# An antibody Fv against a structural head protein

The surface our antibody covers on this structural head protein is built from strands and the loops beside them. The strands display aromatic and aliphatic side chains among charged ones, while the loops mix aspartates and an arginine with further hydrophobic residues.

The target sequence: MSTVAQLSIYVKQFVRLNLKDEDVILTDGEKWNIFVLNKNKLLIRDSDRIVVTTIDYDSFGKIIKIDHSDFVNSSMATDKAYEVLKTYIAHRYGV

The starting Fv: VH: EVKLVESGPELKKPGETVKISCKASGFTFTDYLINWVKQAPGKGLKWMGWIDADKGKTTYADDFKGRFAFSLETSASTAYLQINNLKNEDTATYFCARQDKRDDSMDYWGQGTTLTVSS VL: DIVMTQAPATLSVTPGDRVSLSCRASQSILVVLYWYQQKSHESPRLLLKYAENLASGIPSRFSGSGSGSDFTLTINSVEPEDVGMYYCQNYHNRRITFGGGTKLEIK

Backbone model:
Amino acid sequence: MSTVAQLSIYVKQFVRLNLKDEDVILTDGEKWNIFVLNKNKLLIRDSDRIVVTTIDYDSFGKIIKIDHSDFVNSSMATDKAYEVLKTYIAHRYGV
Amino acid sequence: EVKLVESGPELKKPGETVKISCKASGFTFTDYLINWVKQAPGKGLKWMGWIDADKGKTTYADDFKGRFAFSLETSASTAYLQINNLKNEDTATYFCARQDKRDDSMDYWGQGTTLTVSS
Amino acid sequence: DIVMTQAPATLSVTPGDRVSLSCRASQSILVVLYWYQQKSHESPRLLLKYAENLASGIPSRFSGSGSGSDFTLTINSVEPEDVGMYYCQNYHNRRITFGGGTKLEIK
Repeated sequence: MSTVAQLSIYVKQFVRLNLKDEDVILTDGEKWNIFVLNKNKLLIRDSDRIVVTTIDYDSFGKIIKIDHSDFVNSSMATDKAYEVLKTYIAHRYGV
Repeated sequence: EVKLVESGPELKKPGETVKISCKASGFTFTDYLINWVKQAPGKGLKWMGWIDADKGKTTYADDFKGRFAFSLETSASTAYLQINNLKNEDTATYFCARQDKRDDSMDYWGQGTTLTVSS
Repeated sequence: DIVMTQAPATLSVTPGDRVSLSCRASQSILVVLYWYQQKSHESPRLLLKYAENLASGIPSRFSGSGSGSDFTLTINSVEPEDVGMYYCQNYHNRRITFGGGTKLEIK
């Protein structure tokens, strides 16, 4: 399963569970952030609040478009967005 | 009610110093950045920089590295802009604006302080 | 640094018109763009954040679109009180840049 397909699963969970903006601390200690716009766009932001990835999605969480900052490799940025979302959801559900 | 109230108009001569205040109320002052924005008569908005109301860390736009200093009086929820060695080109309205650290918007602005520098 | 270019410099309209104001960034800023209105002798007022998200208390006749480097503020039906200056603004690398502004006026 591709990283994009994995990311799609977590975006659908994010929508279904009505999850909110939050800072995310990865297992290596890196601080990231998920910011929600208009219930249809996620911004994945680094520790300096620089937007690295935007994810447009529909009301069911189906990804419409993914855009990355020009300053990052798109494959690495997709992998990072997946790690951030996965960690966020695990934190909320991993109780 | 969120408010930013700036000090009153200033009339100065070249070479003098001015200190403009921006008093905040209705929110937790230390949760925000305070921006300073210059608007010369008939001109657009020019960002001068910000100060982090929590820790006092400053960032200055390149054109404002020098004669300009931001400071805080945290116990009074007040930010200050000091301009040293005033010049005629400093004639402008100076706004303070809070920046929301979550979405980085400047959602509330002071009323502006008009500074006139003339000989 | 990122340069923000607004066009046109002045827009003369009739009340009820649908109008669009352009803002262009010199490089991609994704959606990190804010719009402000400044009426004569007033402070700027935040209209839109992240290109399209209406700020609190802003009428729904204001809308925004765009991503990357090309952005648009649309006023669906201009009202007389909408006269003023409109500025776009980005936040990149801890620095803020305003566009030069578009003046909206009534014919």

Every structure and outcome here comes from computation, and none from a laboratory measurement. Numbering runs sequentially along each chain, without an antibody numbering scheme. Binder residues are labelled heavy or light, and all others belong to the target. Each mutant is made from the incumbent, the best design so far, and compared with it.

## Val51 and the adjoining loop

We begin with light V32I, in CDR-L1, which underperforms in silico. Light Val32 rests against the target's Val51, and with isoleucine the model cannot place the antibody with confidence. One extra carbon may be too much for this spot, though there is no reliable structure to check.

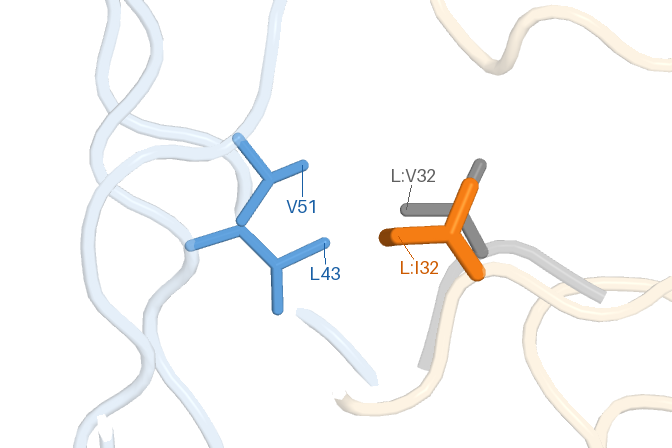
Light V32I beside Leu43 and Val51, with the old side chain gray, the new one orange and target residues blue. Only one of the repeated predictions is pictured each time, with dashes for its possible hydrogen bonds; the text counts only contacts that most of the models share.

Heavy K101D, in CDR-H3, leaves predicted binding essentially unchanged. The lysine lies against Arg49 and shares a backbone hydrogen bond with it, whereas the aspartate only grazes it. Relief from like charges may offset the lost contact. We keep the lysine.

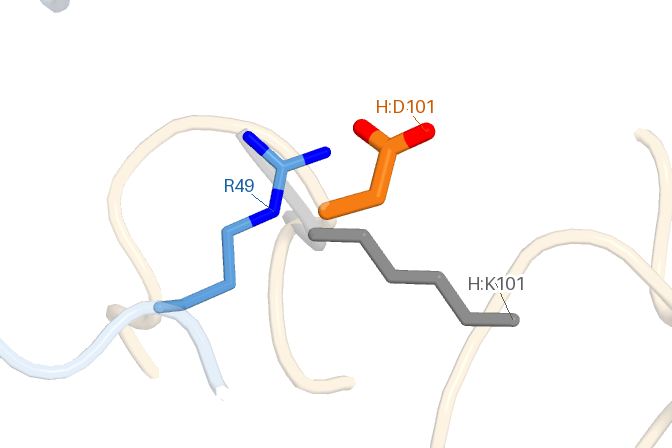
Heavy K101D next to the target's Arg49.

With light R94Y, in CDR-L3, the model again sees little difference. The arginine's salt bridge to Asp48 gives way to a hydrogen bond from tyrosine, which still packs there. Elsewhere, light Ser67 gains a hydrogen bond to Lys65 and heavy Lys101 loses its bond to Arg49. The salt bridge looks replaceable, but the incumbent stands.

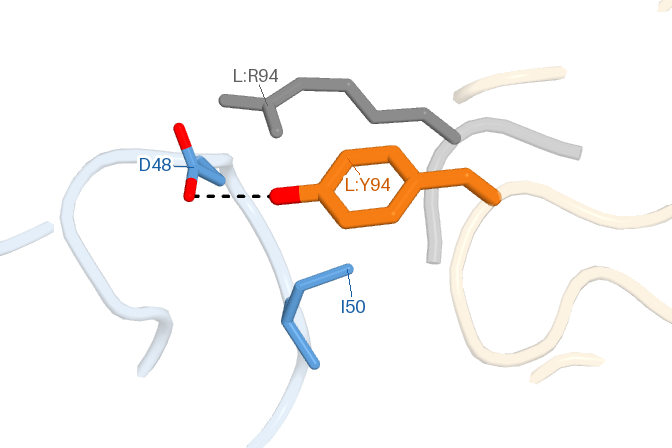
Light R94Y with the target's Asp48 and Ile50.

## The patch at Phe35, Leu37 and Leu43

Light Y50F, in CDR-L2, outperforms the starting design in silico and becomes the incumbent. Both rings sit on Phe35, Leu37 and Leu43, but only tyrosine hydrogen-bonds to Arg45. So why would removing a bond help? Plausibly, it does not repay the cost of stripping water from a hydroxyl beside such an oily patch.

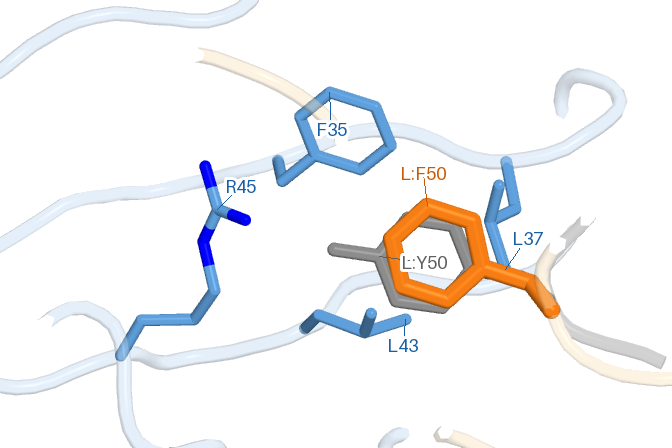
Light Y50F among Phe35, Leu37, Leu43 and Arg45.

At the same position, light F50E is far less likely to bind, by the model. The ring's packing on the three hydrophobic residues gives way to no dependable pose at all. Although Arg45 is nearby, a carboxylate is presumably a poor cover for a nonpolar surface.

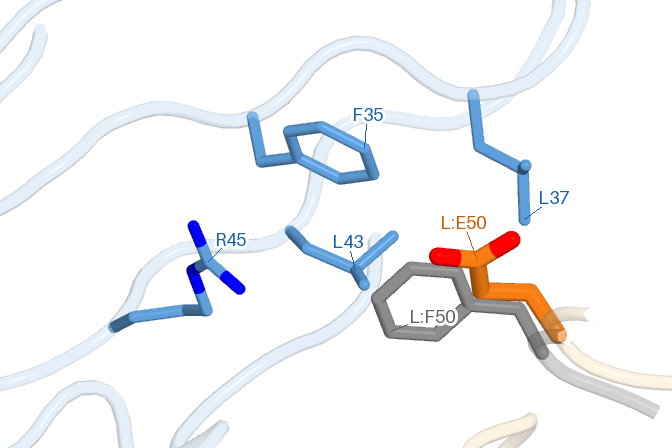
Light F50E among Phe35, Leu37, Leu43 and Arg45.

## The stretch from Asp67 to Phe71

Light L30D, in CDR-L1, sharply reduces predicted binding. The leucine reaches Val51, Thr54, Asp67, His68 and Ser69, while the mutant yields no trustworthy complex. Aspartate probably fills this site poorly, and it would bring a negative charge close to Asp67.

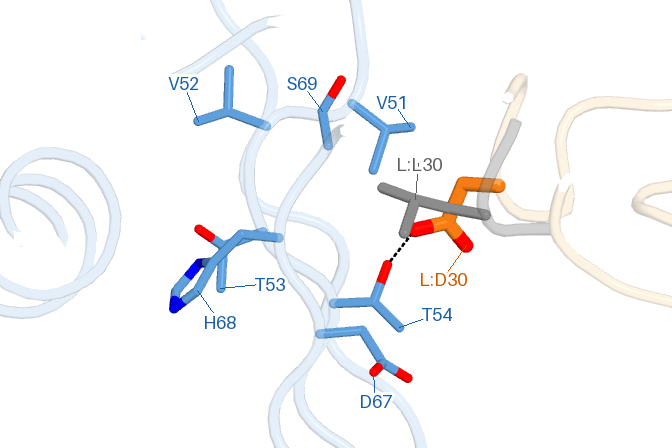
Light L30D with Val51, Thr54, Asp67, His68 and Ser69.

Light H92Y, in CDR-L3, performs about as well as the incumbent in silico. Either ring leans on Phe71, and light Tyr91 picks up a contact with Ile50. The larger ring seems to do much the same job, and we do not carry it forward.

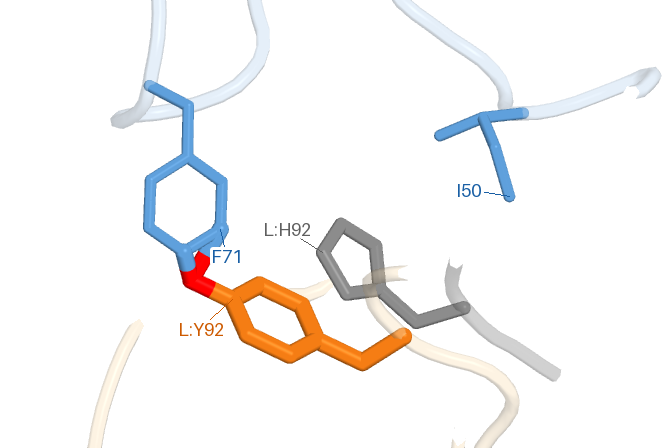
Light H92Y near the target's Ile50 and Phe71.

For light S28G, in CDR-L1, predicted binding is also about level. The hydrogen bond to Asp70 runs through the backbone and survives with glycine, suggesting that the serine side chain contributes little. Serine stays.

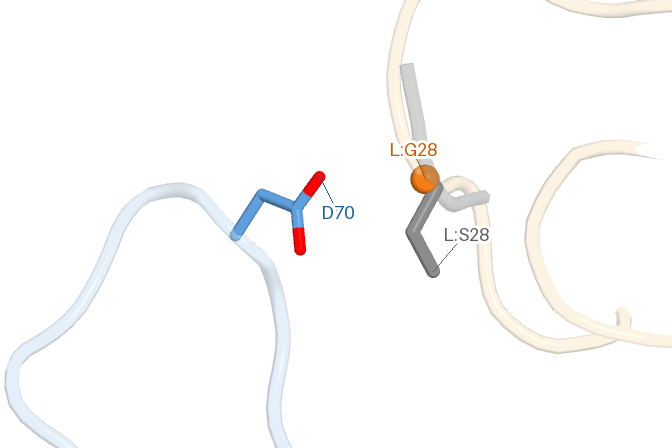
Light S28G beside the target's Asp70.

## Charges around Arg49 and Asp70

Heavy D104Q, in CDR-H3, improves predicted binding, and we adopt it. The aspartate forms salt bridges with Arg45 and Arg49, while glutamine simply lies against Arg49. Light Glu52 gains a hydrogen bond to Asn38, and heavy Asp103 leaves Phe35. These contacts do not readily explain the gain, although a neutral amide may be cheaper to bury than a charge.

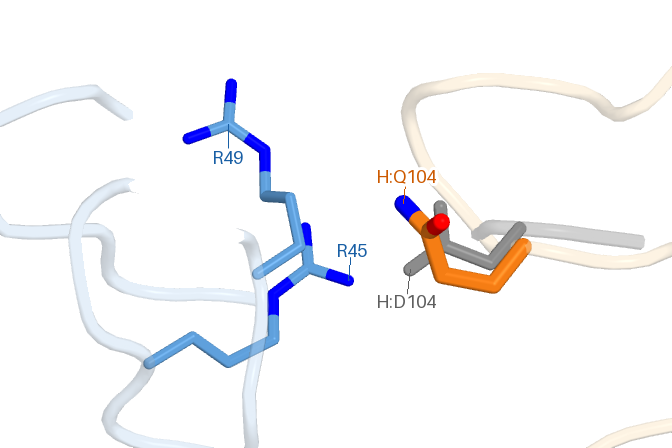
Heavy D104Q with the target's Arg45 and Arg49.

Light S28D underperforms badly in silico. Where serine has its backbone bond to Asp70, the mutant has no confidently modelled arrangement. Repulsion between two aspartates is one possible cause, and added bulk is another.

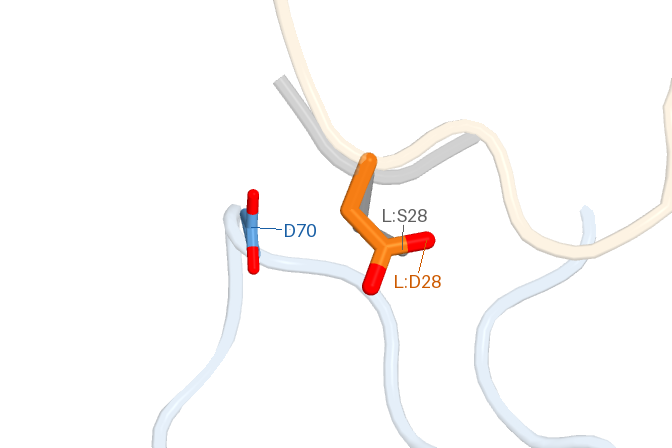
Light S28D beside the target's Asp70.

Heavy K101E is more likely to bind, by the model, and takes over as incumbent. The lysine by now makes only marginal contact with Arg49, whereas glutamate forms a salt bridge with it, and heavy Gln104 gains a hydrogen bond to Arg45. Recall that aspartate here made no difference. Glutamate's longer reach may matter, but so may the intervening removal of the acid at heavy 104.

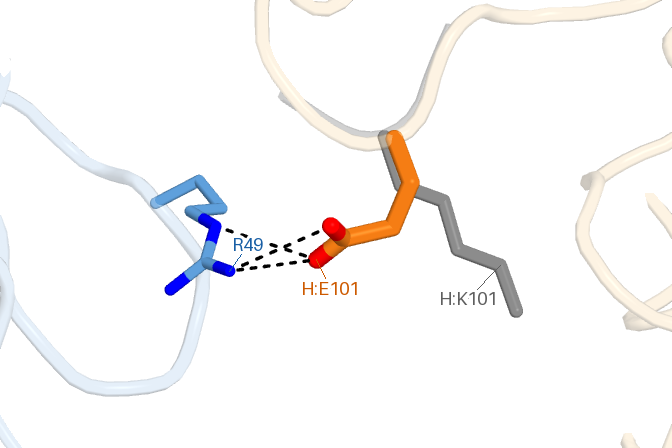
Heavy K101E next to the target's Arg49.

## CDR-L3 against Ile50 and Phe71

Now we make light Y91H, H92I and N93R together. Predicted binding improves, and all three are carried forward. Light Tyr91 bonds to the backbone of Asp48 and packs on Arg49, while its histidine replacement just brushes Ile50. Light 92 trades packing on Phe71 for glancing contacts with Ile50, Val51, Ser69 and Phe71. Light 93, formerly skimming Ile50, now lays an arginine against Phe71.

Meanwhile, heavy Gln104 loses its bond to Arg45, and light Leu30 comes off Val51. Arginine can pair well with an aromatic ring, but we cannot credit any one mutation.

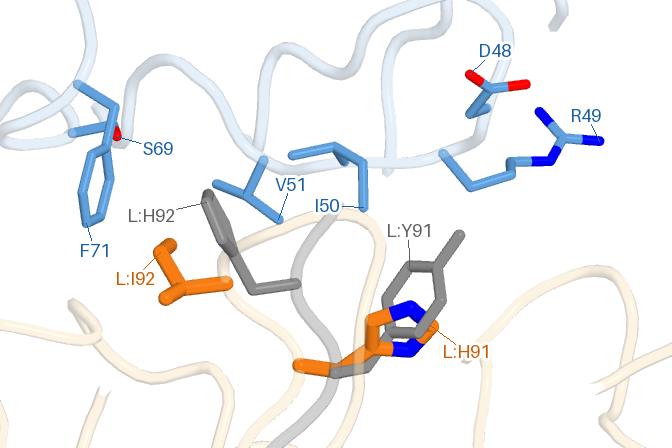
Light H92I and Y91H with Asp48, Arg49, Ile50, Val51, Ser69 and Phe71.

Light R94T neither outperforms nor underperforms appreciably in silico. In this incumbent, the arginine makes salt bridges to Asp46 and Asp48 and packs against Asp48 and Ile50, while threonine scarcely reaches Ile50. As with tyrosine, losing the charge costs little, perhaps because water competes for those partners. Arginine remains.

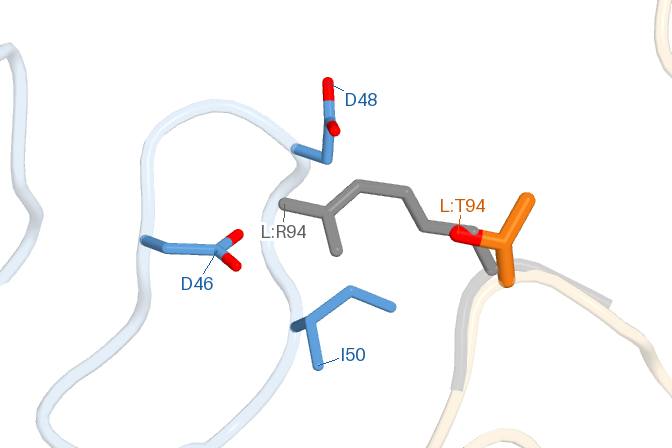
Light R94T with Asp46, Asp48 and Ile50.

## CDR-L1 and the wider interface

With light L30F, predicted binding falls steeply. Phenylalanine keeps the leucine's contacts with Thr54, Asp67, His68 and Ser69 and adds Val51, but light Ile2 loses Phe71. The contacts alone hardly account for so large a drop. Taken with the aspartate result, it suggests a site that suits leucine's size and shape as well as its hydrophobicity.

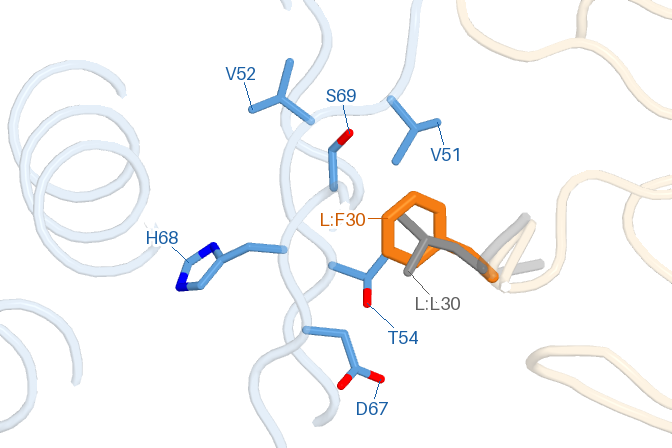
Light L30F with Val51, Thr54, Asp67, His68 and Ser69.

By the model, light S28V is much less likely to bind. Serine is now only faintly in touch with Asp70, whereas valine packs against it and makes the backbone hydrogen bond. Light Leu30 regains Val51, but light Ile2 and light Gln27 both lose Phe71. Since glycine is tolerated and aspartate and valine are not, anything larger than serine may unsettle this loop.

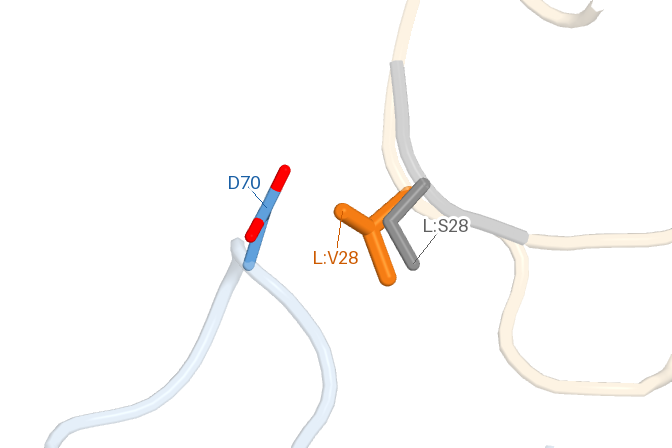
Light S28V beside the target's Asp70.

Heavy Q104R, light F50L and light R94S together reduce predicted binding. Heavy Arg104 keeps the glutamine's contact with Arg49, adds a hydrogen bond to its backbone and reaches Ile50. Light Leu50 touches the same hydrophobic trio as phenylalanine. Light Ser94 gives up both salt bridges and barely meets Ile50, while light Leu30 regains Val51.

Threonine's tolerance at light 94 makes serine a less likely culprit. A positive charge beside Arg49 or thinner cover over the hydrophobic patch could be responsible, but neither is isolated.

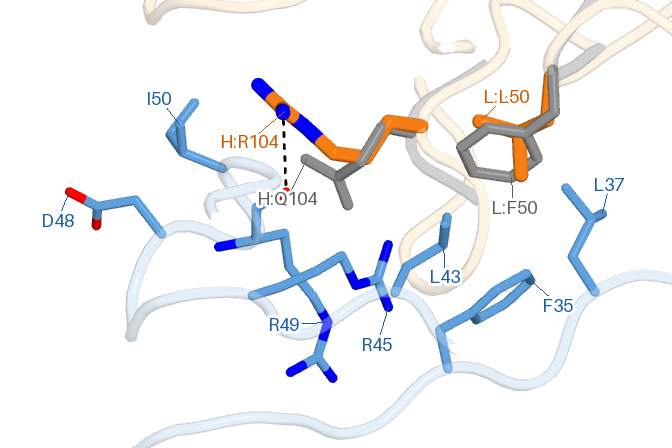
Light F50L and heavy Q104R with Phe35, Leu37, Leu43, Arg45, Arg49 and Ile50.

The combination of light L30R, V32P and F50Y underperforms by a wide margin in silico. It replaces the leucine by Thr54 and His68, the valine on Val51 and the phenylalanine on the hydrophobic patch, and no credible pose emerges. Arginine brings bulk and charge, proline constrains the backbone, and tyrosine undoes an earlier gain. We cannot divide the blame among them.

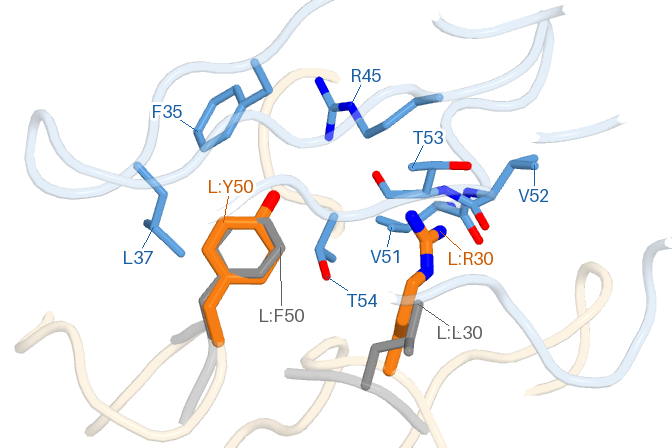
Light L30R and F50Y, laid onto the incumbent's pose, with Phe35, Leu37, Arg45, Val51 and Thr54.

## The interface as a whole

The best design carries heavy K101E and D104Q with light Y50F, Y91H, H92I and N93R. It far outperforms the starting Fv in silico, and its interface is predicted with confidence.

Its sequence: VH: EVKLVESGPELKKPGETVKISCKASGFTFTDYLINWVKQAPGKGLKWMGWIDADKGKTTYADDFKGRFAFSLETSASTAYLQINNLKNEDTATYFCARQDERDQSMDYWGQGTTLTVSS VL: DIVMTQAPATLSVTPGDRVSLSCRASQSILVVLYWYQQKSHESPRLLLKFAENLASGIPSRFSGSGSGSDFTLTINSVEPEDVGMYYCQNHIRRRITFGGGTKLEIK

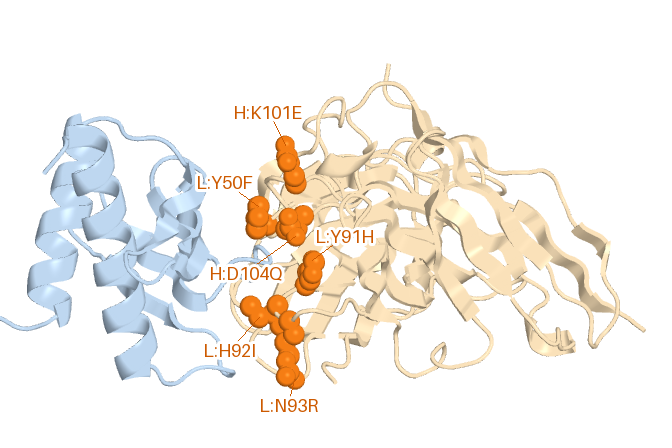
The final complex, with the target pale blue, the binder pale orange and side chains that differ from the start as orange spheres.

So what does this target want? The predictions favor well-fitted hydrophobic side chains from the light chain: phenylalanine at 50 over Phe35, Leu37 and Leu43, leucine at 30 against Thr54 and Asp67 through Ser69, and valine at 32 on Val51. They also favor a small residue at light 28. Light Ile2, Gln27 and Arg93 surround Phe71, with the arginine supported only as part of the trio with light His91 and Ile92.

Around Arg49, the model prefers neutral glutamine at heavy 104 and glutamate at heavy 101. That glutamate shows a backbone hydrogen bond in the final structure, so its salt bridge is uncertain. Heavy Arg102 contacts Asp21, Phe35 and Arg45 but is untested, while light 94 accepts arginine, tyrosine or threonine.

The predictions argue against acids at light 28, 30 and 50, and against extra bulk at light 28, 30 and 32. On this surface, they tend to favor a close fit over additional hydrogen bonds and salt bridges.